# Designing a nanobody against an archaeal ACT domain protein

The target was an ACT domain-containing protein from a Candidatus Bathyarchaeota archaeon. Its binding site combined a largely nonpolar helical surface with neighbouring strands and several lysines.

Target sequence: MFILLSSSNGKITIPIRELNIDDGCFLVYKHGKKLMLKRIGDLNDVVVYVRVQVNNVPGIKANVMLKLAEYSELKTAKFEEKGEEIIIHLVVKVIDNNFFRKISDDLRETLHVKKCDISILNHSLD

Starting nanobody (VHH): QVQLQESGGGLVQAGGSLRLSCAASGNTDSIIYTGWYRQAPGKERELVASIIIGGSTGYADSVKGRFTISRDNAKNTVYLQMNSLKPEDTAVYYCAALTLSSKFFTLSDPSSWSYWGQGTQVTVSS

Modelled complex:
Amino acid sequence: MFILLSSSNGKITIPIRELNIDDGCFLVYKHGKKLMLKRIGDLNDVVVYVRVQVNNVPGIKANVMLKLAEYSELKTAKFEEKGEEIIIHLVVKVIDNNFFRKISDDLRETLHVKKCDISILNHSLD
Amino acid sequence: QVQLQESGGGLVQAGGSLRLSCAASGNTDSIIYTGWYRQAPGKERELVASIIIGGSTGYADSVKGRFTISRDNAKNTVYLQMNSLKPEDTAVYYCAALTLSSKFFTLSDPSSWSYWGQGTQVTVSS
Repeated sequence: MFILLSSSNGKITIPIRELNIDDGCFLVYKHGKKLMLKRIGDLNDVVVYVRVQVNNVPGIKANVMLKLAEYSELKTAKFEEKGEEIIIHLVVKVIDNNFFRKISDDLRETLHVKKCDISILNHSLD
Repeated sequence: QVQLQESGGGLVQAGGSLRLSCAASGNTDSIIYTGWYRQAPGKERELVASIIIGGSTGYADSVKGRFTISRDNAKNTVYLQMNSLKPEDTAVYYCAALTLSSKFFTLSDPSSWSYWGQGTQVTVSS
């Protein structure tokens, strides 16, 4: 089944029900000149972006991911390696209500973690 | 390199149970996630369950409460316990392993996974 869409004011509207895709939360990102859409959860899920700046040492990516996995379900990871540092970008679904209370402190207490920023991803165009 | 071998598939009546095994060999220390995918005839592979080396798990909504993923670290083996099986669970089940070799991955995207088993058939009769 093919659907042709036109943009308007820099936006496109995708009729996901006509494509037999359930309502939900979608992560949108650019890969080259392609626009990627991934369904990552239900409408009532809490989806969080976590940005962690770390020293580039063996095992640090795994250690950060393991800390997050205690309170959340990983959906996507991206690593920007810049010599002595790595910027770790994580999109997670929160599965434990202790997430917001504990994760920032747990990450900042982890050896080689320099900075941690946490933000809830808002639904676009509400 | 990592080699994955699935076992435990077969024919079972609806409501029954099966336990799949995925034995890993080779450079298994590099694995951060192990997952089970399935592919029904005419459908795309879909992630069923995942486990990170620290033990935290994730499940597709269609199998939550019925399937359990687990890991025996001493045997380098990951299991999928499948209970309350339905005819809709009929598929080839694949074990997959993810390493941190890429700069970007999404767990629900088959192209993110580094190594794959040959697959094992599960057939659920009504």

Numbering runs sequentially along each chain. All structures and binding changes here were computed, not observed.

Initially, the binder's CDR1 and CDR2 loops lay mainly against target helix residues Ala62, Met65, Leu66 and Ala69. CDR3 made backbone hydrogen bonds to target strand residues Lys75, Ala77 and Phe79. Each mutant was built from the running best and compared with it.

## 1. Gly54 to Ile, Phe104 to Lys, Leu107 to Val

In summary, these mutations were a large predicted setback. No reliable binding pose emerged. In CDR3, Phe104 had packed against target Tyr29, Thr76 and Lys78, and Leu107 against Leu74, while Gly54 in CDR2 had grazed target Leu66. Lysine may have been repelled by target Lys78, but its effect was not isolated.

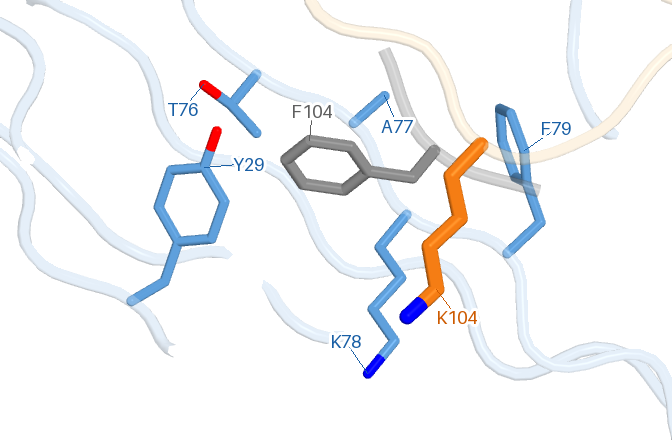
Phe104 to Lys is overlaid on the earlier pose near target Tyr29, Thr76 and Lys78, with the old side chain gray, the new orange and target residues blue. Dashes in these pictures mark polar contacts in a single prediction; the text counts only contacts that most of the models share.

## 2. Tyr33 to Gln, Phe104 to Ile, Leu107 to Asn

These mutations were predicted to destabilize the complex greatly, leaving its arrangement uncertain. Tyr33 in CDR1 had rested on target Met65 and Leu74. Losing two aromatic rings and a leucine plausibly removed too much nonpolar contact.

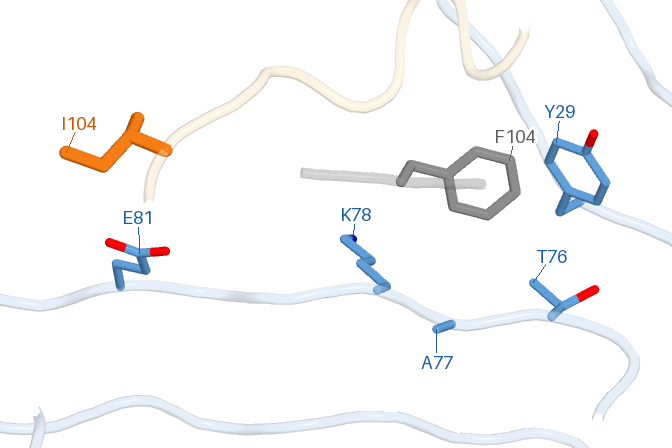
Phe104 to Ile is overlaid on the earlier pose beside target Tyr29, Thr76 and Lys78.

## 3. Thr106 to Ile

This mutant's predicted affinity increased greatly. In CDR3, threonine had hydrogen-bonded to target Thr76, whereas isoleucine packed against target Leu27 and Tyr29. Binder Phe105 gained a backbone hydrogen bond to Thr76, though a few neighbouring packing contacts lapsed. Covering the nonpolar patch was probably worth more than the hydroxyl's bond. This mutant became the running best.

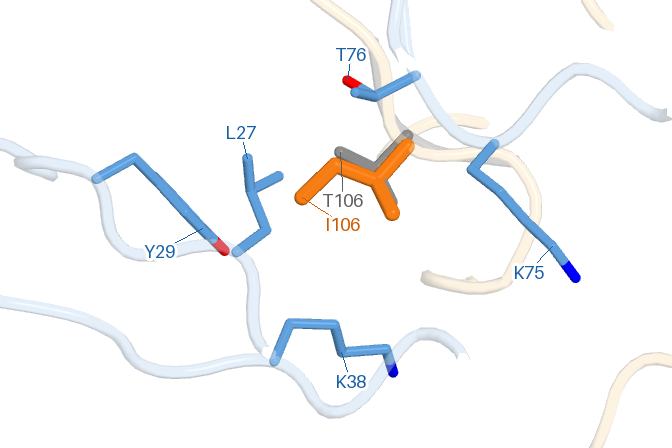
Thr106 to Ile is shown with target Leu27, Tyr29 and Thr76.

## 4. Ile52 to Met, Gly58 to Ala, Phe104 to Tyr

With these mutations, the binder was expected to bind more tightly. In CDR2, Met52 kept isoleucine's contacts with target Met65, Leu66 and Ala69, and Ala58 packed on target Glu73, which glycine had only brushed. Tyr104 retained target Lys78 but not Tyr29, and CDR1 lost some helix contacts. The added methyl at 58 may have helped, but credit could not be apportioned. All three mutations were carried forward.

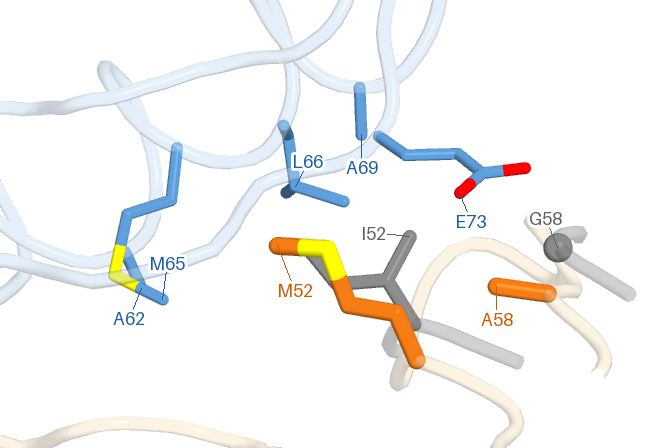
Ile52 to Met and Gly58 to Ala are shown with target Met65, Leu66, Ala69 and Glu73.

## 5. Tyr33 to Leu, Met52 to Ser, Asp109 to Ser

For this mutant, the interface was predicted to bind far worse, and no dependable pose was found. Serine was probably too small and polar to replace Met52 on the target helix. Asp109 in CDR3 had hydrogen-bonded to target Tyr29, while Tyr33 had been making only marginal contact.

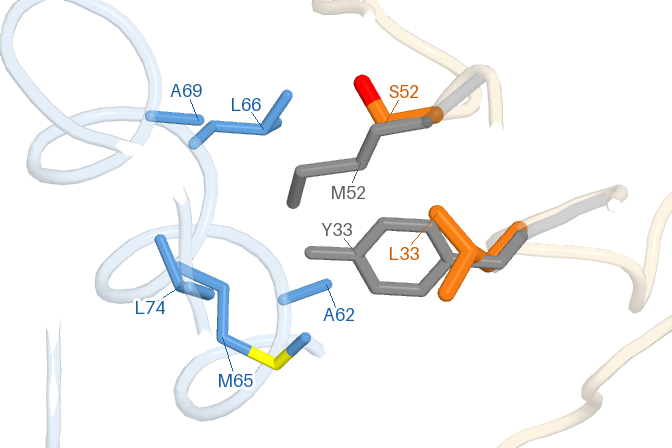
Met52 to Ser and Tyr33 to Leu are overlaid on the earlier pose near target Met65, Leu66 and Leu74.

## 6. Gly54 to Phe

This mutation amounted to a predicted setback. The new ring packed on target Leu66, but binder Ile53 lost that same contact, and Met52 lost target Ala69. Despite some gains elsewhere, a bulky residue here seemed to displace its CDR2 neighbours.

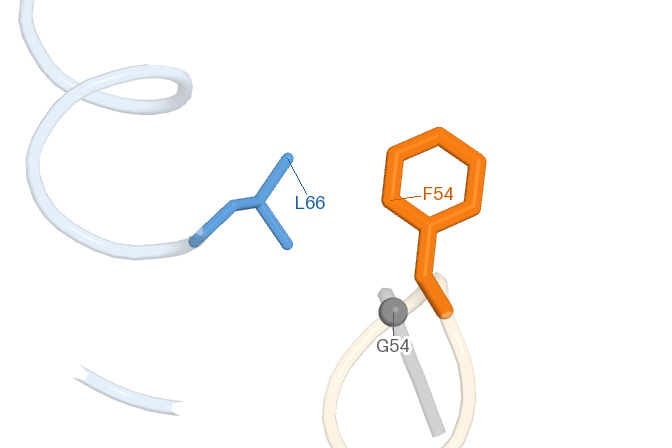
Gly54 to Phe is shown beside target Leu66.

## 7. Ile32 to Trp, Ala58 to Asn, Tyr104 to Asp

The computed outcome was a strongly destabilized complex. Yet each new residue made additional contacts: Trp32 in CDR1 packed on target Ala62 and Leu66, Asn58 hydrogen-bonded to target Lys75, and Asp104 to the backbone of target Phe79. Meanwhile, binder Ile53, Ser56 and Leu100 each lost a helix contact, which may have outweighed those gains.

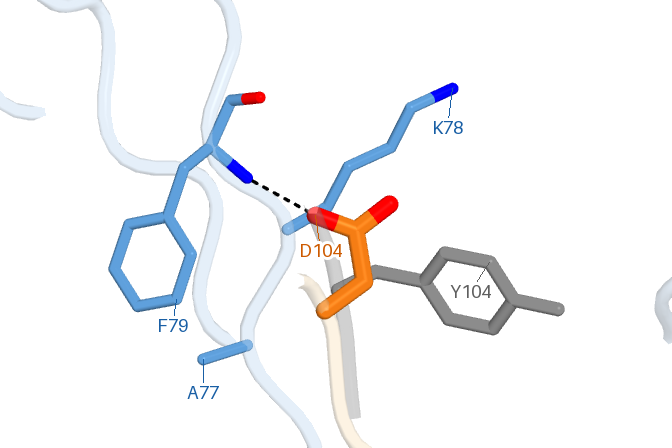
Tyr104 to Asp is shown with target Ala77, Lys78 and Phe79.

## 8. Phe105 to Trp

This mutant's predicted affinity fell sharply, and it could not be placed reliably on the target. Phe105 had bridged the target's helix and strand, packing on Met65, Thr76, Ala77 and Phe79. Since this was the only mutation, the result suggested a site closely fitted to phenylalanine, with little room for a larger ring.

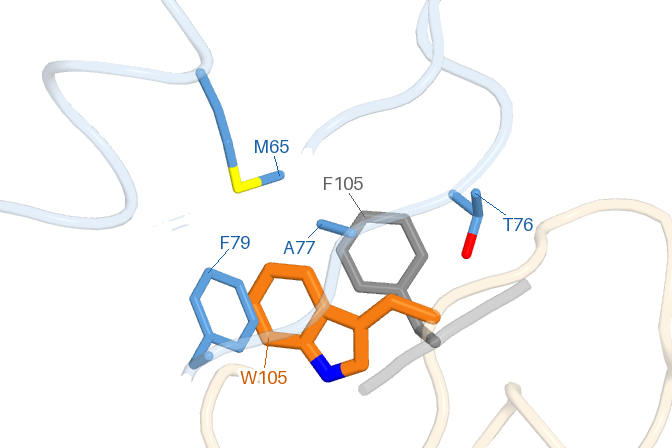
Phe105 to Trp is overlaid on the earlier pose among target Met65, Thr76, Ala77 and Phe79.

## 9. Tyr104 to Lys, Ser108 to Thr, Asp109 to Glu

With these CDR3 mutations, the binder was modelled as binding much more loosely, without a settled pose. Tyr104 had packed on target Lys78, Ser108's backbone had bonded to Lys38, and Asp109 had bonded to Tyr29. Charge repulsion at 104 or glutamate's extra length might have disrupted this arrangement.

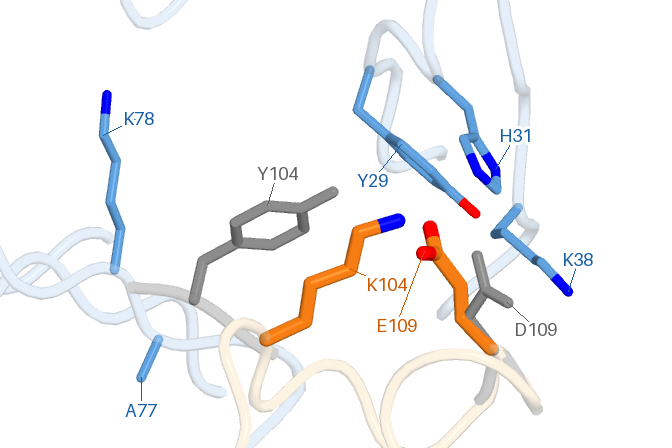
Tyr104 to Lys and Asp109 to Glu are overlaid on the earlier pose near target Tyr29, Lys38 and Lys78.

## 10. Leu100 to Ala, Phe105 to Leu, Leu107 to Val

For this mutant, predicted binding was far worse, and no trustworthy pose emerged. Leu100 and Phe105 had jointly covered target Met65 and Phe79, so shrinking both probably left that surface poorly filled. Leu107 had contributed a backbone bond to target Lys75.

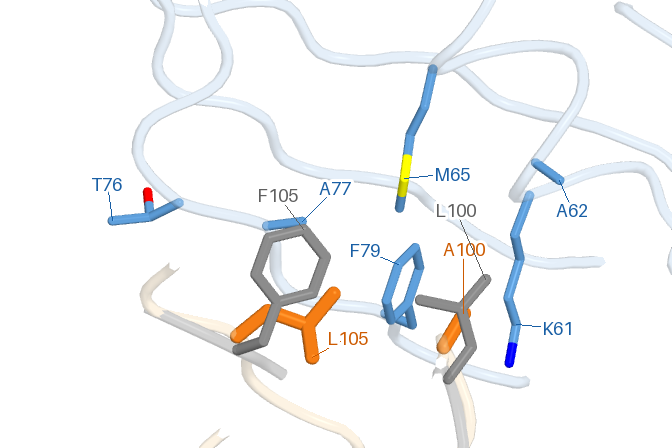
Phe105 to Leu and Leu100 to Ala are shown with target Lys61, Met65 and Phe79.

## 11. Met52 to Ile, Ala58 to Asn, Tyr104 to Arg

Together these were a major predicted setback, leaving the pose unresolved. Isoleucine at 52 had already packed on the target helix in earlier designs. Arginine beside target Lys78 was a likelier liability, although Asn58, next to target Glu73, could not be excluded.

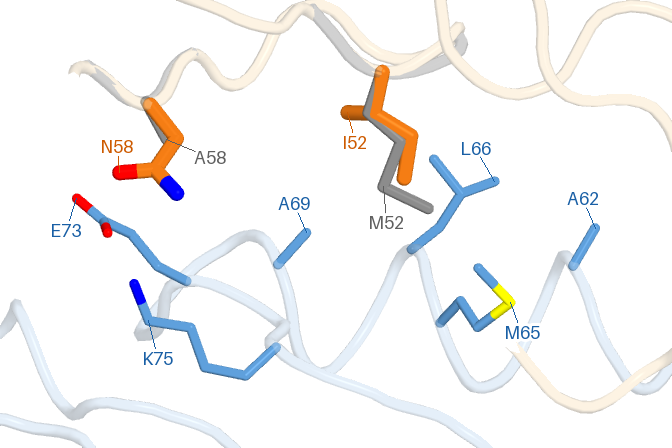
Met52 to Ile and Ala58 to Asn are overlaid on the earlier pose near target Met65, Leu66, Glu73 and Lys75.

## 12. Ile53 to Val, Phe105 to Leu, Ser108 to Thr

These mutations were expected to destabilize the complex substantially. Val53 still packed on target Leu66, and Thr108 kept the backbone bond to target Lys38. Leu105 held the target strand but no longer reached Met65. That missing bridge was a plausible cause, despite added packing elsewhere.

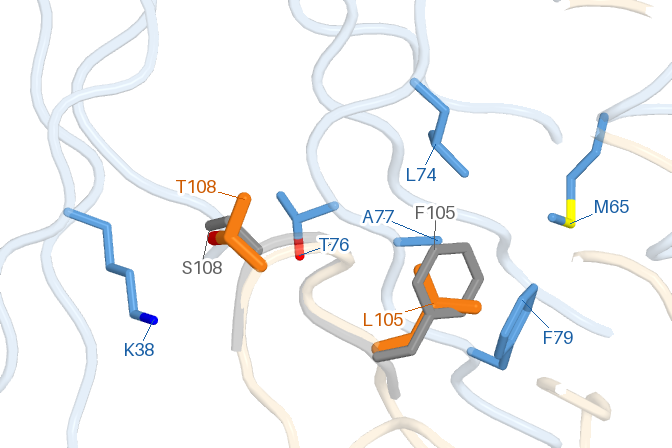
Phe105 to Leu and Ser108 to Thr are shown with target Lys38, Met65, Ala77 and Phe79.

## 13. Ala58 to Gln, Lys103 to Asn, Ile106 to Val

This mutant's computed affinity increased. Gln58 kept the packing on target Glu73 and added hydrogen bonds to target Lys75 and the Leu74 backbone. Asn103 preserved the backbone bond to target Phe79, and Val106 still covered target Leu27 and Tyr29. Glutamine's reach may have helped, as may removing a positive charge near a lysine-rich surface. The three mutations were carried forward together.

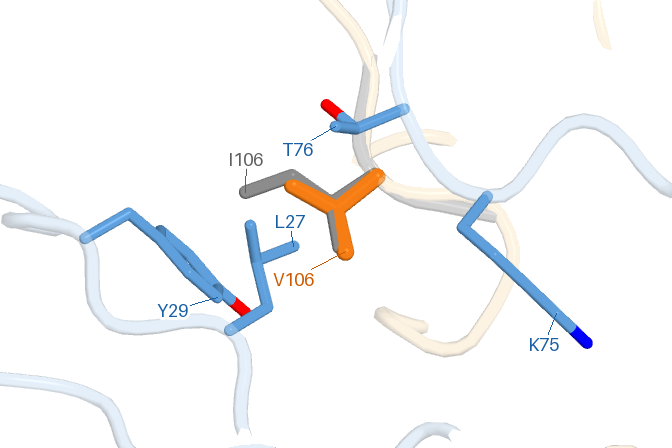
Ile106 to Val is shown with target Leu27, Tyr29 and Thr76.

## 14. Gln58 to His, Leu100 to Asp, Phe105 to Met

Here the binder was predicted to bind far more loosely, and its placement was uncertain. Aspartate put a charge where Leu100 had covered target Met65 and Phe79, probably at considerable cost. Gln58's hydrogen bonds and Phe105's packing were also at stake.

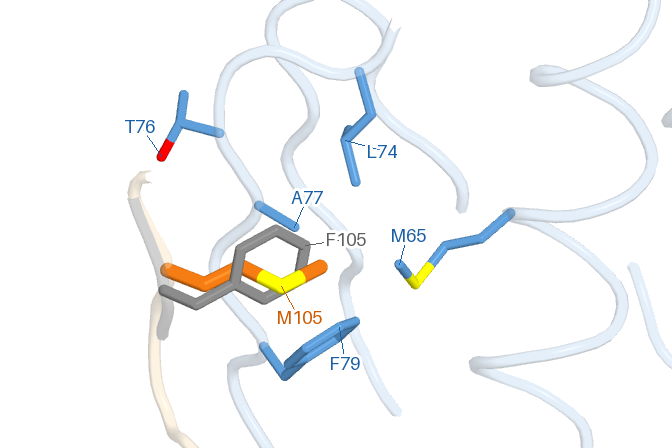
Phe105 to Met is shown with target Met65, Ala77 and Phe79.

## 15. Thr57 to Lys, Asn103 to Tyr, Phe105 to Arg

For this mutant, the modelled interface bound much worse, with no credible pose. Thr57 in CDR2 had only skimmed target Glu73, and Asn103 had bonded to target Phe79 through its backbone. A charged arginine in Phe105's nonpolar site was the likeliest difficulty.

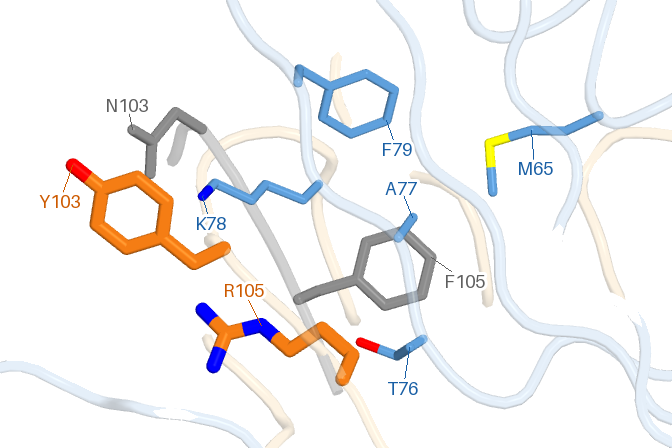
Phe105 to Arg and Asn103 to Tyr are shown with target Met65, Lys78 and Phe79.

## 16. Ile32 to Trp, Phe105 to Met, Pro110 to Ala

The net result was a large predicted setback. Met105 kept most of phenylalanine's contacts except packing on target Thr76. Trp32 packed on target Ala62, and Ala110 lost proline's faint contact with target Lys38. As in mutant 7, binder Ile53 and Leu100 lost helix contacts, hinting that Trp32 crowded the interface. Gln58's bond to target Lys75 also disappeared.

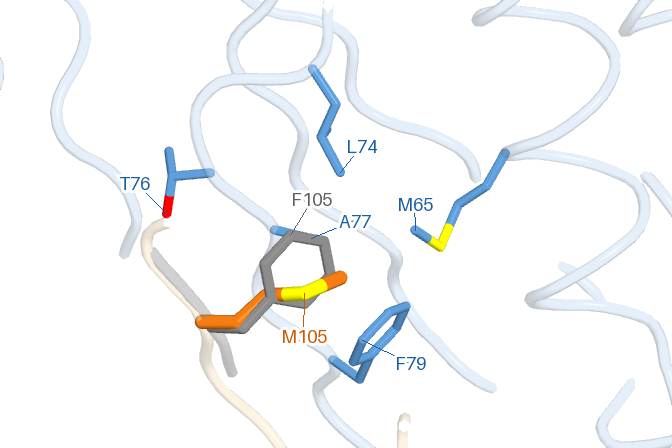
Phe105 to Met is shown with target Met65, Thr76, Ala77 and Phe79.

## 17. Tyr104 to Gln, Asp109 to Asn, Pro110 to Asp

These mutations severely destabilized the predicted complex, which lacked a well-defined pose. Tyr104 had lain against target Lys78 and Asp109 against target Tyr29. Proline may have helped shape CDR3, but the contacts did not identify a single cause.

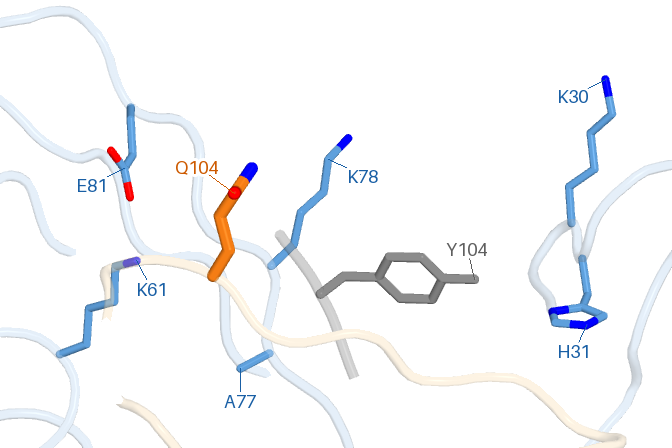
Tyr104 to Gln is overlaid on the earlier pose near target Ala77, Lys78 and Glu81.

## 18. Leu100 to Val, Tyr104 to Pro, Phe105 to Trp

This mutant's expected affinity decreased greatly. Val100 kept only target Phe79, Pro104 moved from target Lys78 to Tyr29 and Thr76, and Trp105 left target Met65 and Phe79 for Lys75. The backbone bonds to target Ala77 and Phe79 vanished, suggesting that CDR3 had slipped along the strand.

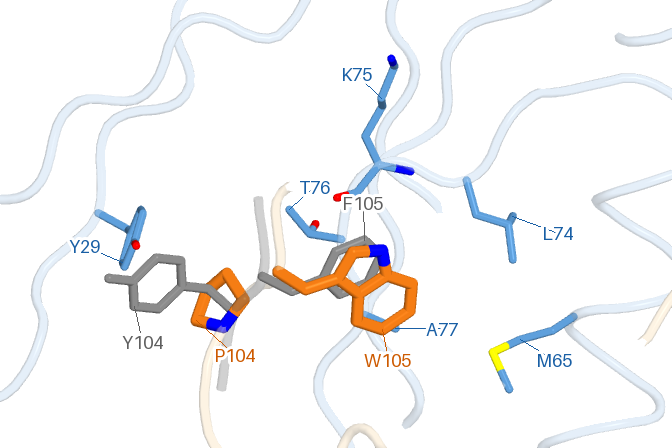
Phe105 to Trp and Tyr104 to Pro are shown near target Tyr29, Lys75 and Thr76, with the old binder overlaid on the new pose.

## What this target wants from a binder

The best design was mutant 13, carrying Met52, Gln58, Asn103, Tyr104 and Val106. It had a confidently modelled interface and was predicted to bind far better than the start.

Final sequence: QVQLQESGGGLVQAGGSLRLSCAASGNTDSIIYTGWYRQAPGKERELVASIMIGGSTQYADSVKGRFTISRDNAKNTVYLQMNSLKPEDTAVYYCAALTLSSNYFVLSDPSSWSYWGQGTQVTVSS

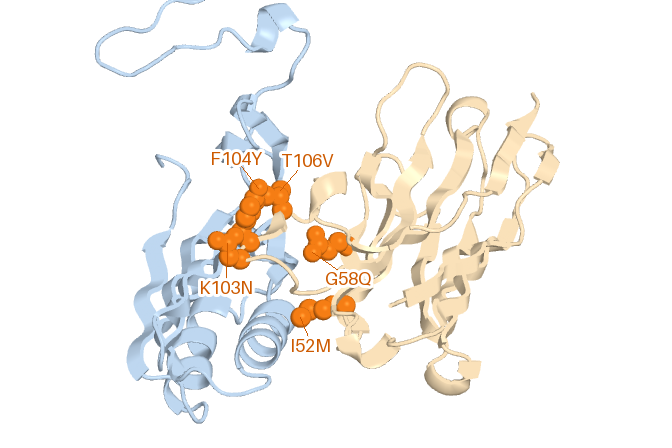
The final complex is shown with the target pale blue, the binder pale orange and the changed side chains as orange spheres.

The predictions favored a CDR3 whose backbone at 103, 105 and 107 paired with the target strand, with Leu100 and Phe105 covering target Met65 and Phe79. Every mutant replacing Phe105 fared far worse, though only tryptophan was tested alone. The clearest gain came from a branched nonpolar residue at 106, against target Leu27 and Tyr29. The better designs also kept an aromatic residue at 104 and Asp109 beside target Tyr29. In CDR2, they had nonpolar residues at 52 and 53 on the target helix, and the best had glutamine at 58 reaching the strand.

The predictions argued against bulk at 54 and, on evidence from combined mutations only, against tryptophan at 32, positive charge at 104, and smaller or charged residues at 100 and 105.